# Shaping a minibinder against SixA

The surface this binder covers on SixA, a bacterial phosphohistidine phosphatase, is built mostly from loops, with small contributions from helices and a strand. It mixes charged, polar and nonpolar side chains.

Target sequence: MKLYLIQHGEAKTKEEDSSRPLTDIGIGNVRRIASYAAKHLNVKPHQIIHSGAARAEQTAQIFMEHLKPAGGMKALEYLSPMDDPEIWAERVSDIKDDLMLVGHLPNIKRITSVLLCGNPDNAIVNFQNGGIVCLSREESGNWVICWVLLPDMID

Starting binder, 68 residues: QFSPEERRLIRRFMREYLRAVRNGDNALDMLEDMMEVAEERIDRVVPGKEGSQAEMKRVLRRFFERHR

Modelled complex:
Amino acid sequence: MKLYLIQHGEAKTKEEDSSRPLTDIGIGNVRRIASYAAKHLNVKPHQIIHSGAARAEQTAQIFMEHLKPAGGMKALEYLSPMDDPEIWAERVSDIKDDLMLVGHLPNIKRITSVLLCGNPDNAIVNFQNGGIVCLSREESGNWVICWVLLPDMID
Amino acid sequence: QFSPEERRLIRRFMREYLRAVRNGDNALDMLEDMMEVAEERIDRVVPGKEGSQAEMKRVLRRFFERHR
Repeated sequence: MKLYLIQHGEAKTKEEDSSRPLTDIGIGNVRRIASYAAKHLNVKPHQIIHSGAARAEQTAQIFMEHLKPAGGMKALEYLSPMDDPEIWAERVSDIKDDLMLVGHLPNIKRITSVLLCGNPDNAIVNFQNGGIVCLSREESGNWVICWVLLPDMID
Repeated sequence: QFSPEERRLIRRFMREYLRAVRNGDNALDMLEDMMEVAEERIDRVVPGKEGSQAEMKRVLRRFFERHR
């Protein structure tokens, strides 16, 4: 089972726009990443789930346009920046279909740490806005890192 | 001056932020995301005290900026 974890693209501050949508730079970076992932990494999640924040939804929509997951996209709880990482760590351990989550730091980084080493406070992987961390659950139930794709790695 | 309850809430967010940044994460974007959560919580816990809410938010933002 493949799990794709995404930090939402670069977003405006609340002072610039109270709903904190993506910046033009954020949109561009997410488009480049989504295009690369679709063309070169065979990223095929069944469904895209996001936190419900405007910046996460916009990021998910760009991925939706490039990946066209059969299960579509939706907002679910417990992907906000300071939500308990154990909730999604438990959920994804029971899911069989490949899944993409669009969320925020520190929550998604702590989810990766719970899955990889059982401790949300051990930093293992760094994220960037609009980047993807791909994890895989093996038949044993163990999680491994497949790859990391960050905007700074591509043109 | 903050009440004991207000001080506890501020300290909780300061502690959680320091924990999150000590691992060398993308501090600027995380600062805005965590500040958004803190502002919502302050509004809920200290309703109707706009002066206190604003000052708590300023103290937290200043702290987050210094420690990113």

All structures and binding outcomes here come from computation, and none has been measured. Each trial mutates the incumbent, the best design so far, and is compared with it.

## Trial 1: N26Y+E32S+D33E

Consider N26Y+E32S+D33E: predicted affinity falls far below that of the starting design. Binder N26 only grazes the target, and E32 rests against target T13. Binder D33, in helix 2, hydrogen-bonds to target H8 and H104 and forms salt bridges with R20 and R55. Glutamate's extra carbon might misplace that charge, but the variant has no reliable placement to inspect, and the mutations cannot be separated.

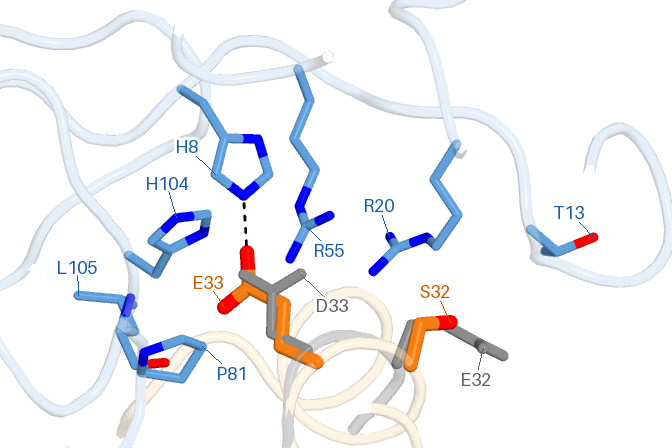
D33E and E32S near target H8, T13, R20, R55 and H104, with old side chains gray, new ones orange and target residues blue. These views use one predicted model apiece and draw its polar contacts as dashes; the text counts only contacts that most of the models share.

## Trial 2: N23E+D29R+M30Y

The short version for N23E+D29R+M30Y: binding is predicted to be much worse. In the incumbent, N23 touches target A123, D29 hydrogen-bonds to target Q7 and N129, and M30 lies against target L105 and P106. Arginine and tyrosine may crowd this patch, though the variant's position is too uncertain to tell.

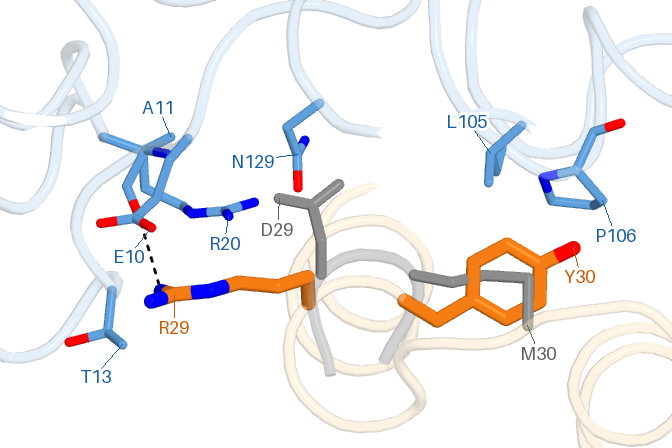
D29R and M30Y near target L105, P106 and N129.

## Trial 3: F13H+D25T+D29L

F13H+D25T+D29L is a predicted gain for binding and becomes the incumbent. Binder H13 touches target M82, as phenylalanine did. In the binder's loop, T25 gives up aspartate's salt bridge to target K109 and sits against L105 and P106. Binder L29 also meets target L105, while a backbone hydrogen bond links it to Q7. Removing two charges beside a nonpolar patch plausibly helps, although no mutation is isolated.

Elsewhere, binder N23 shifts from target A123 to D121, binder G24 gains a backbone hydrogen bond to target K109, and binder E36 adds a salt bridge to target R20.

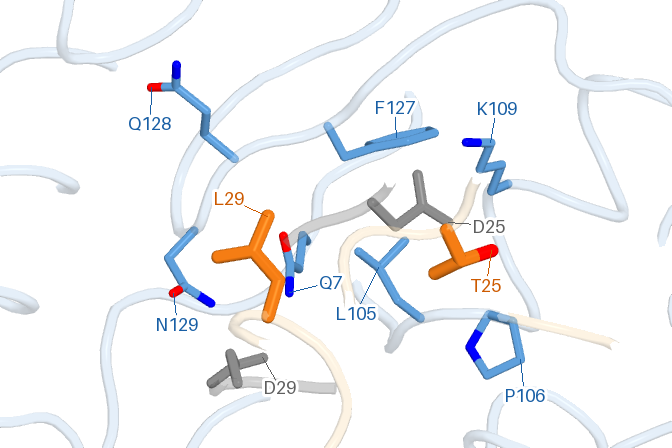
D29L and D25T near target Q7, L105, P106 and K109.

## Trial 4: D33N

As for D33N, the binder ends up with far weaker predicted binding. No convincing complex forms in the model. Asparagine is about the size of aspartate and can still hydrogen-bond, but it cannot form salt bridges with target R20 and R55. This lone mutation therefore suggests that the negative charge itself matters.

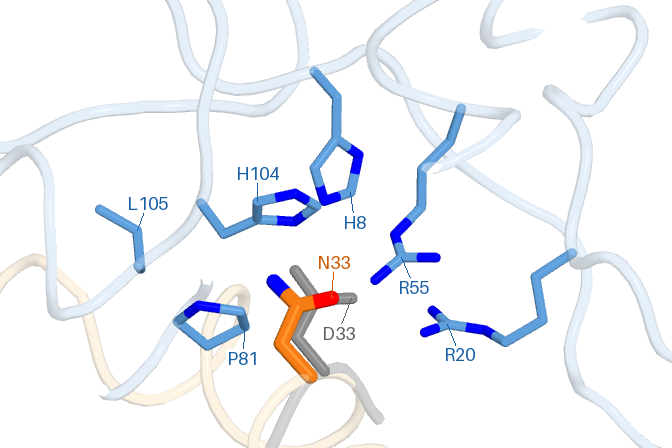
D33N, laid onto the earlier design's pose, near target H8, R20, R55 and H104.

## Trial 5: E6A+E36D+E50L

Next to the incumbent, the E6A+E36D+E50L variant is predicted to bind much worse, and its placement is unresolved. Binder E6 and E50 have no lasting target contacts, whereas E36 bridges target R20 and R55. Aspartate keeps the charge but may fall short of the arginines. The other mutations could also disturb the binder's helices.

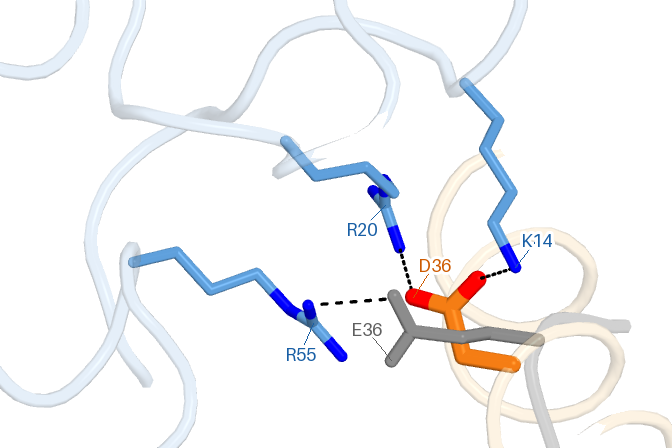
E36D near target K14, R20 and R55.

## Trial 6: N23G

Consider N23G: predicted affinity rises, and glycine is carried forward. Binder N23, in helix 1 near the loop, had a hydrogen bond to target D121. Glycine only brushes target K109, D121, N122 and A123. Lost contact does not explain a gain; perhaps glycine eases the turn out of the helix or allows a closer approach.

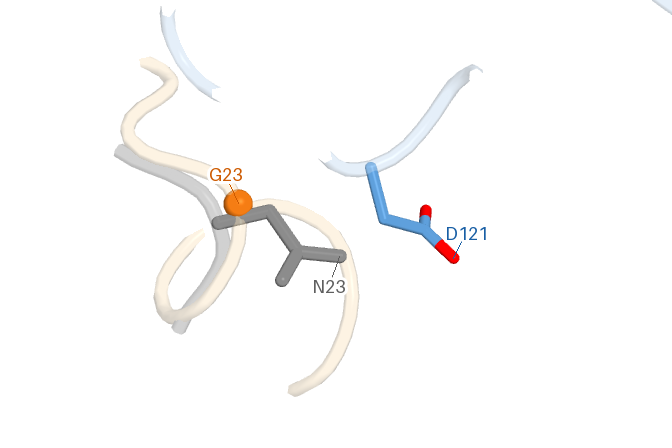
N23G beside target D121.

## Trial 7: G23L+E36K+V37H

The short version for G23L+E36K+V37H: the model expects far worse binding. It cannot place the variant reliably. Lysine at binder position 36 would face target R20 and R55 with a like charge, a plausible cause. However, the variant also adds bulk at 23 and puts a polar ring where binder V37 meets target P81 and M82.

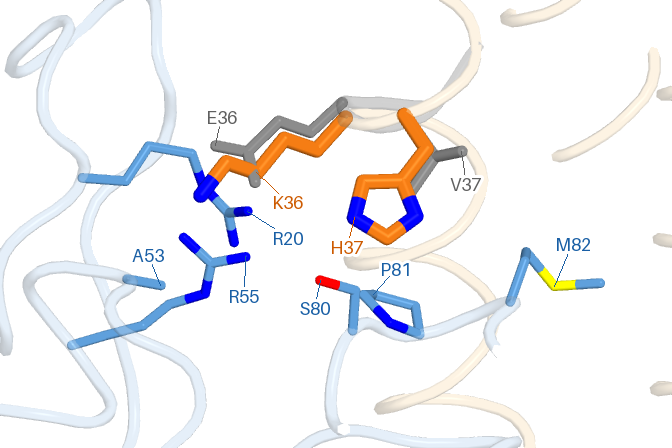
V37H and E36K, laid onto the earlier design's pose, near target R20, R55, P81 and M82.

## Trial 8: R12H

R12H is roughly binding-neutral in the prediction, so the incumbent stays. Neither side chain at this helix 1 position keeps contact with the target, which fits the outcome.

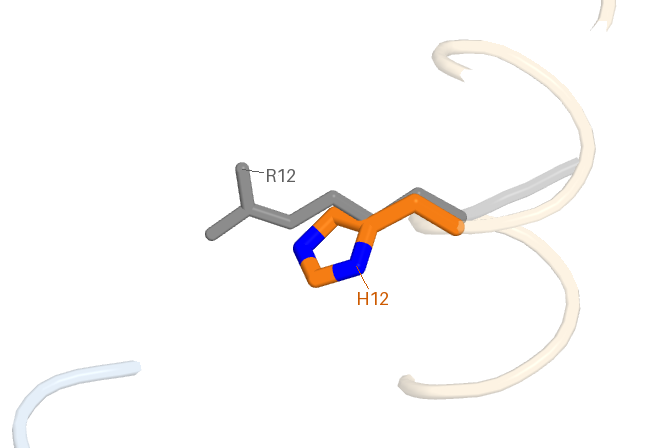
R12H, with no target residue close enough to draw.

## Trial 9: M30L+E36L+V37I

As for M30L+E36L+V37I, the binder ends up binding far worse in the model, with no dependable bound arrangement. Binder M30, against target L105, and V37, against P81 and M82, both stay hydrophobic. Leucine at 36 cannot pair with the target's arginines, making it the likeliest culprit, though shape changes could contribute.

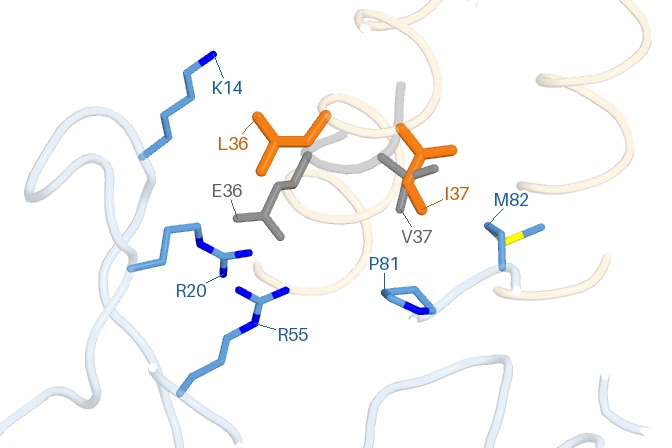
V37I and E36L near target R20, R55, P81 and M82.

## Trial 10: H13F+Y17W+V59H

Next to the incumbent, the H13F+Y17W+V59H variant is predicted to bind better, and all three mutations are kept. By now binder H13 has no persistent target contact; restoring phenylalanine recovers the one with target M82. An aromatic ring suits methionine, but credit remains shared: binder positions 17 and 59, which stay clear of the target, could act through the fold.

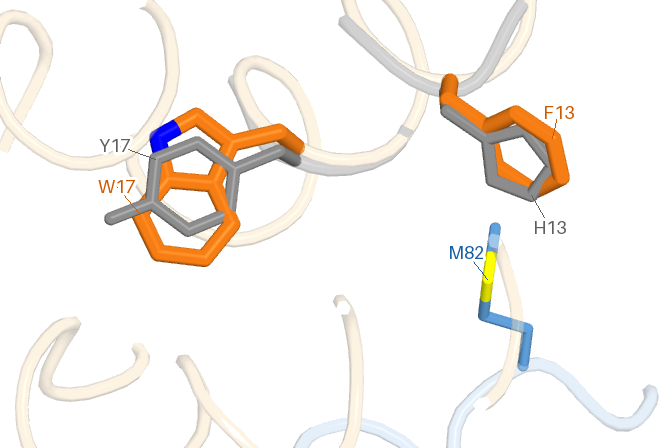
H13F and Y17W, with target M82.

## Trial 11: A20L+T25I+E36Q

Consider A20L+T25I+E36Q: predicted affinity drops sharply, leaving no trustworthy complex. Binder A20 and T25 both touch target P106, where larger side chains may not fit. Glutamine at 36 keeps glutamate's length but loses the charge that pairs with target R20 and R55. Either problem could be responsible.

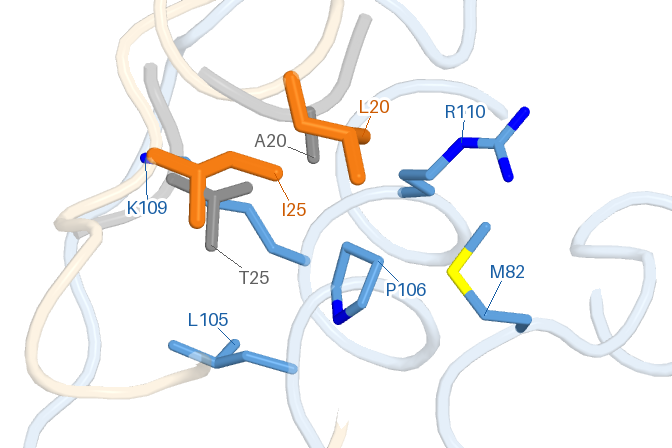
T25I and A20L near target L105, P106 and K109.

## Trial 12: E16I+D33Y+E36Q

The short version for E16I+D33Y+E36Q: much weaker binding is predicted. The variant alters binder E16, which lies against target M82, and removes both acids facing target R20 and R55. Its placement is uncertain, but the loss agrees with D33N.

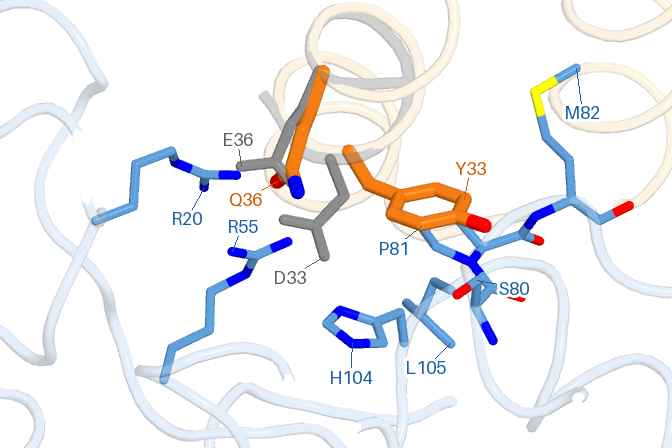
D33Y and E36Q, laid onto the earlier design's pose, near target R20, R55 and H104.

## Trial 13: A20D+D33S+E39Q

A20D+D33S+E39Q is a large predicted loss for binding, with no settled position on the target. Serine cannot replace binder D33's salt bridges, and glutamine cannot keep binder E39's salt bridge to target K14. Aspartate at 20 also brings charge toward the target's nonpolar P106. Their separate costs are unknown.

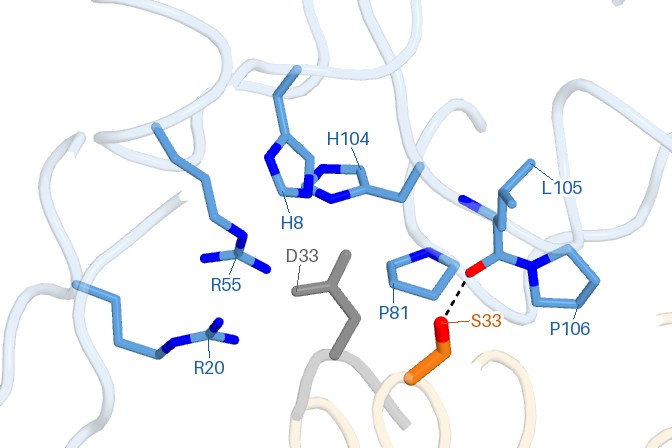
D33S near target H8, R20, R55 and H104.

## Trial 14: E16K+E32H+E39V

As for E16K+E32H+E39V, the binder ends up far weaker in predicted binding. In the incumbent, E16 touches target M82, E32 meets target T13 and has a backbone hydrogen bond with R20, and E39 pairs with target K14. No firm geometry emerges for the variant, but shedding three acids and adding lysine probably suits this arginine- and lysine-bearing surface poorly.

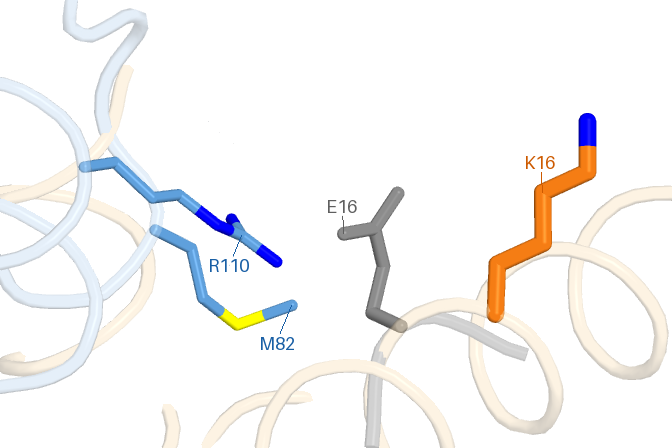
E16K, laid onto the earlier design's pose, near target M82 and R110.

## Trial 15: G23N

Next to the incumbent, the G23N variant is predicted to bind worse. Where glycine skims the surface, asparagine touches target D121 and has a backbone hydrogen bond with K109. The reversal agrees with trial 6: added contact here does not compensate for whatever glycine offers, possibly backbone freedom.

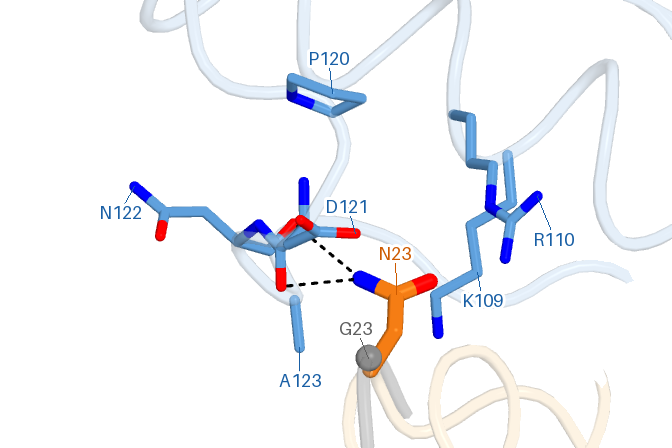
G23N near target K109, D121, N122 and A123.

## Trial 16: L28A+R41E+V46F

L28A+R41E+V46F is a gain for modelled binding and becomes the incumbent. Binder positions 28 and 41, in helix 2, and 46, in a loop, make no sustained target contact before or after. Contacts therefore do not explain the gain; changes in fold or overall charge are possibilities.

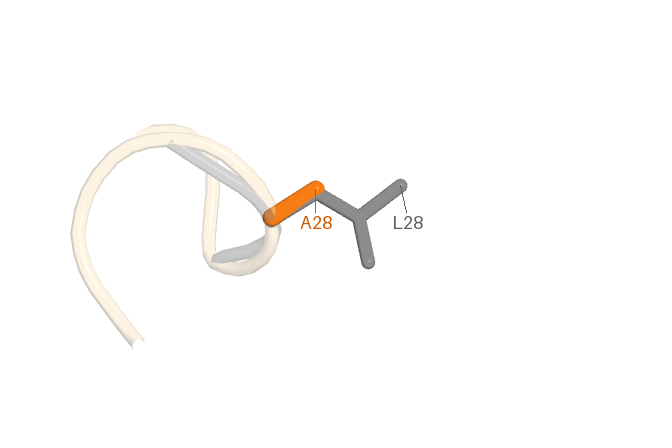
L28A, with no target residue close enough to draw.

## Trial 17: A20I+L29V+E39W

As for A20I+L29V+E39W, the binder ends up with much poorer predicted binding and cannot be positioned reliably. Isoleucine may crowd target P106 where alanine fits, valine may not reach target L105 as leucine does, and tryptophan forfeits the salt bridge to target K14. None is tested alone.

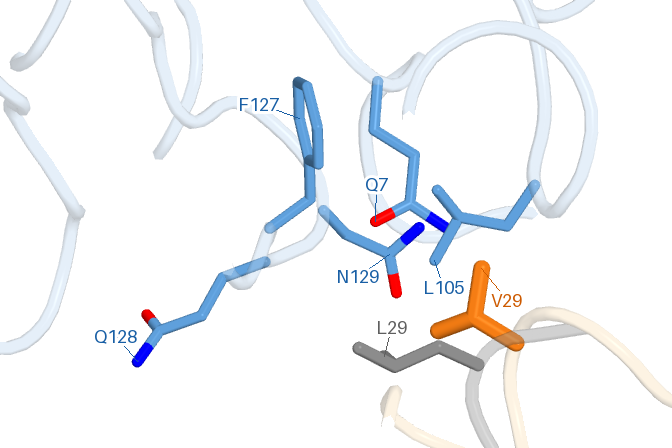
L29V, laid onto the earlier design's pose, near target Q7, L105 and N129.

## Trial 18: R19M

Next to the incumbent, the R19M variant is predicted to bind worse. Binder R19, in helix 1, forms a salt bridge with target D121 while lying against the like-charged R110. Methionine only grazes D121. Binder E16 also loses its salt bridge to target R110, although binder M30 gains contact with target P106. The lost ion pairs apparently outweigh any relief from repulsion.

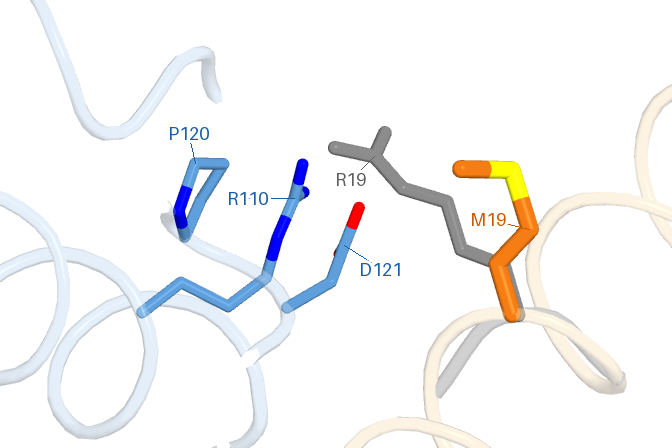
R19M near target R110, P120 and D121.

## What SixA wants from a binder

The best design comes from trial 16. Its predicted binding is far better than the start's, and its interface is modelled with confidence. It carries Y17W+N23G+D25T+L28A+D29L+R41E+V46F+V59H, with F13 restored.

Final binder: QFSPEERRLIRRFMREWLRAVRGGTNAALMLEDMMEVAEEEIDRVFPGKEGSQAEMKRHLRRFFERHR

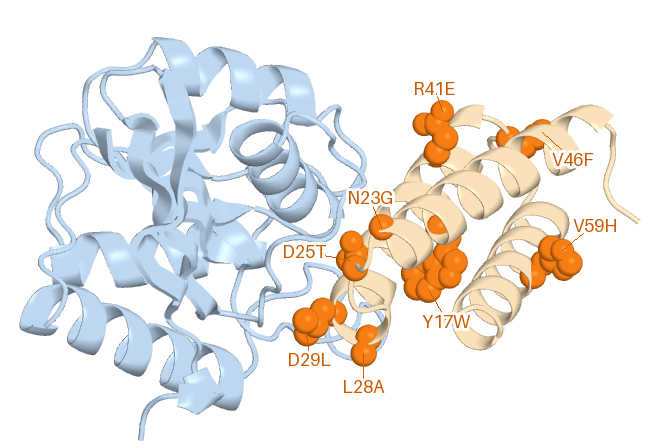
The final complex, with the target pale blue, the binder pale orange and side chains that differ from the start as orange spheres.

The predictions favor an acidic face on the binder's helix 2. D33 is the clearest requirement, engaging target H8, H104, R20 and R55. Binder E36 shares those arginines and E39 pairs with target K14; every variant replacing either fares far worse, though always alongside other mutations.

Beside these charges, the predictions favor nonpolar contact: binder F13, M34 and V37 against target M82, and A20, T25, L29 and M30 across target L105 and P106. They also prefer glycine to asparagine at binder position 23, and arginine to methionine at 19, opposite target D121.

Above all, the predictions argue against neutralizing D33. On less direct evidence, avoid lengthening it, shortening or neutralizing E36, enlarging A20, or stripping acids that face the target's basic residues.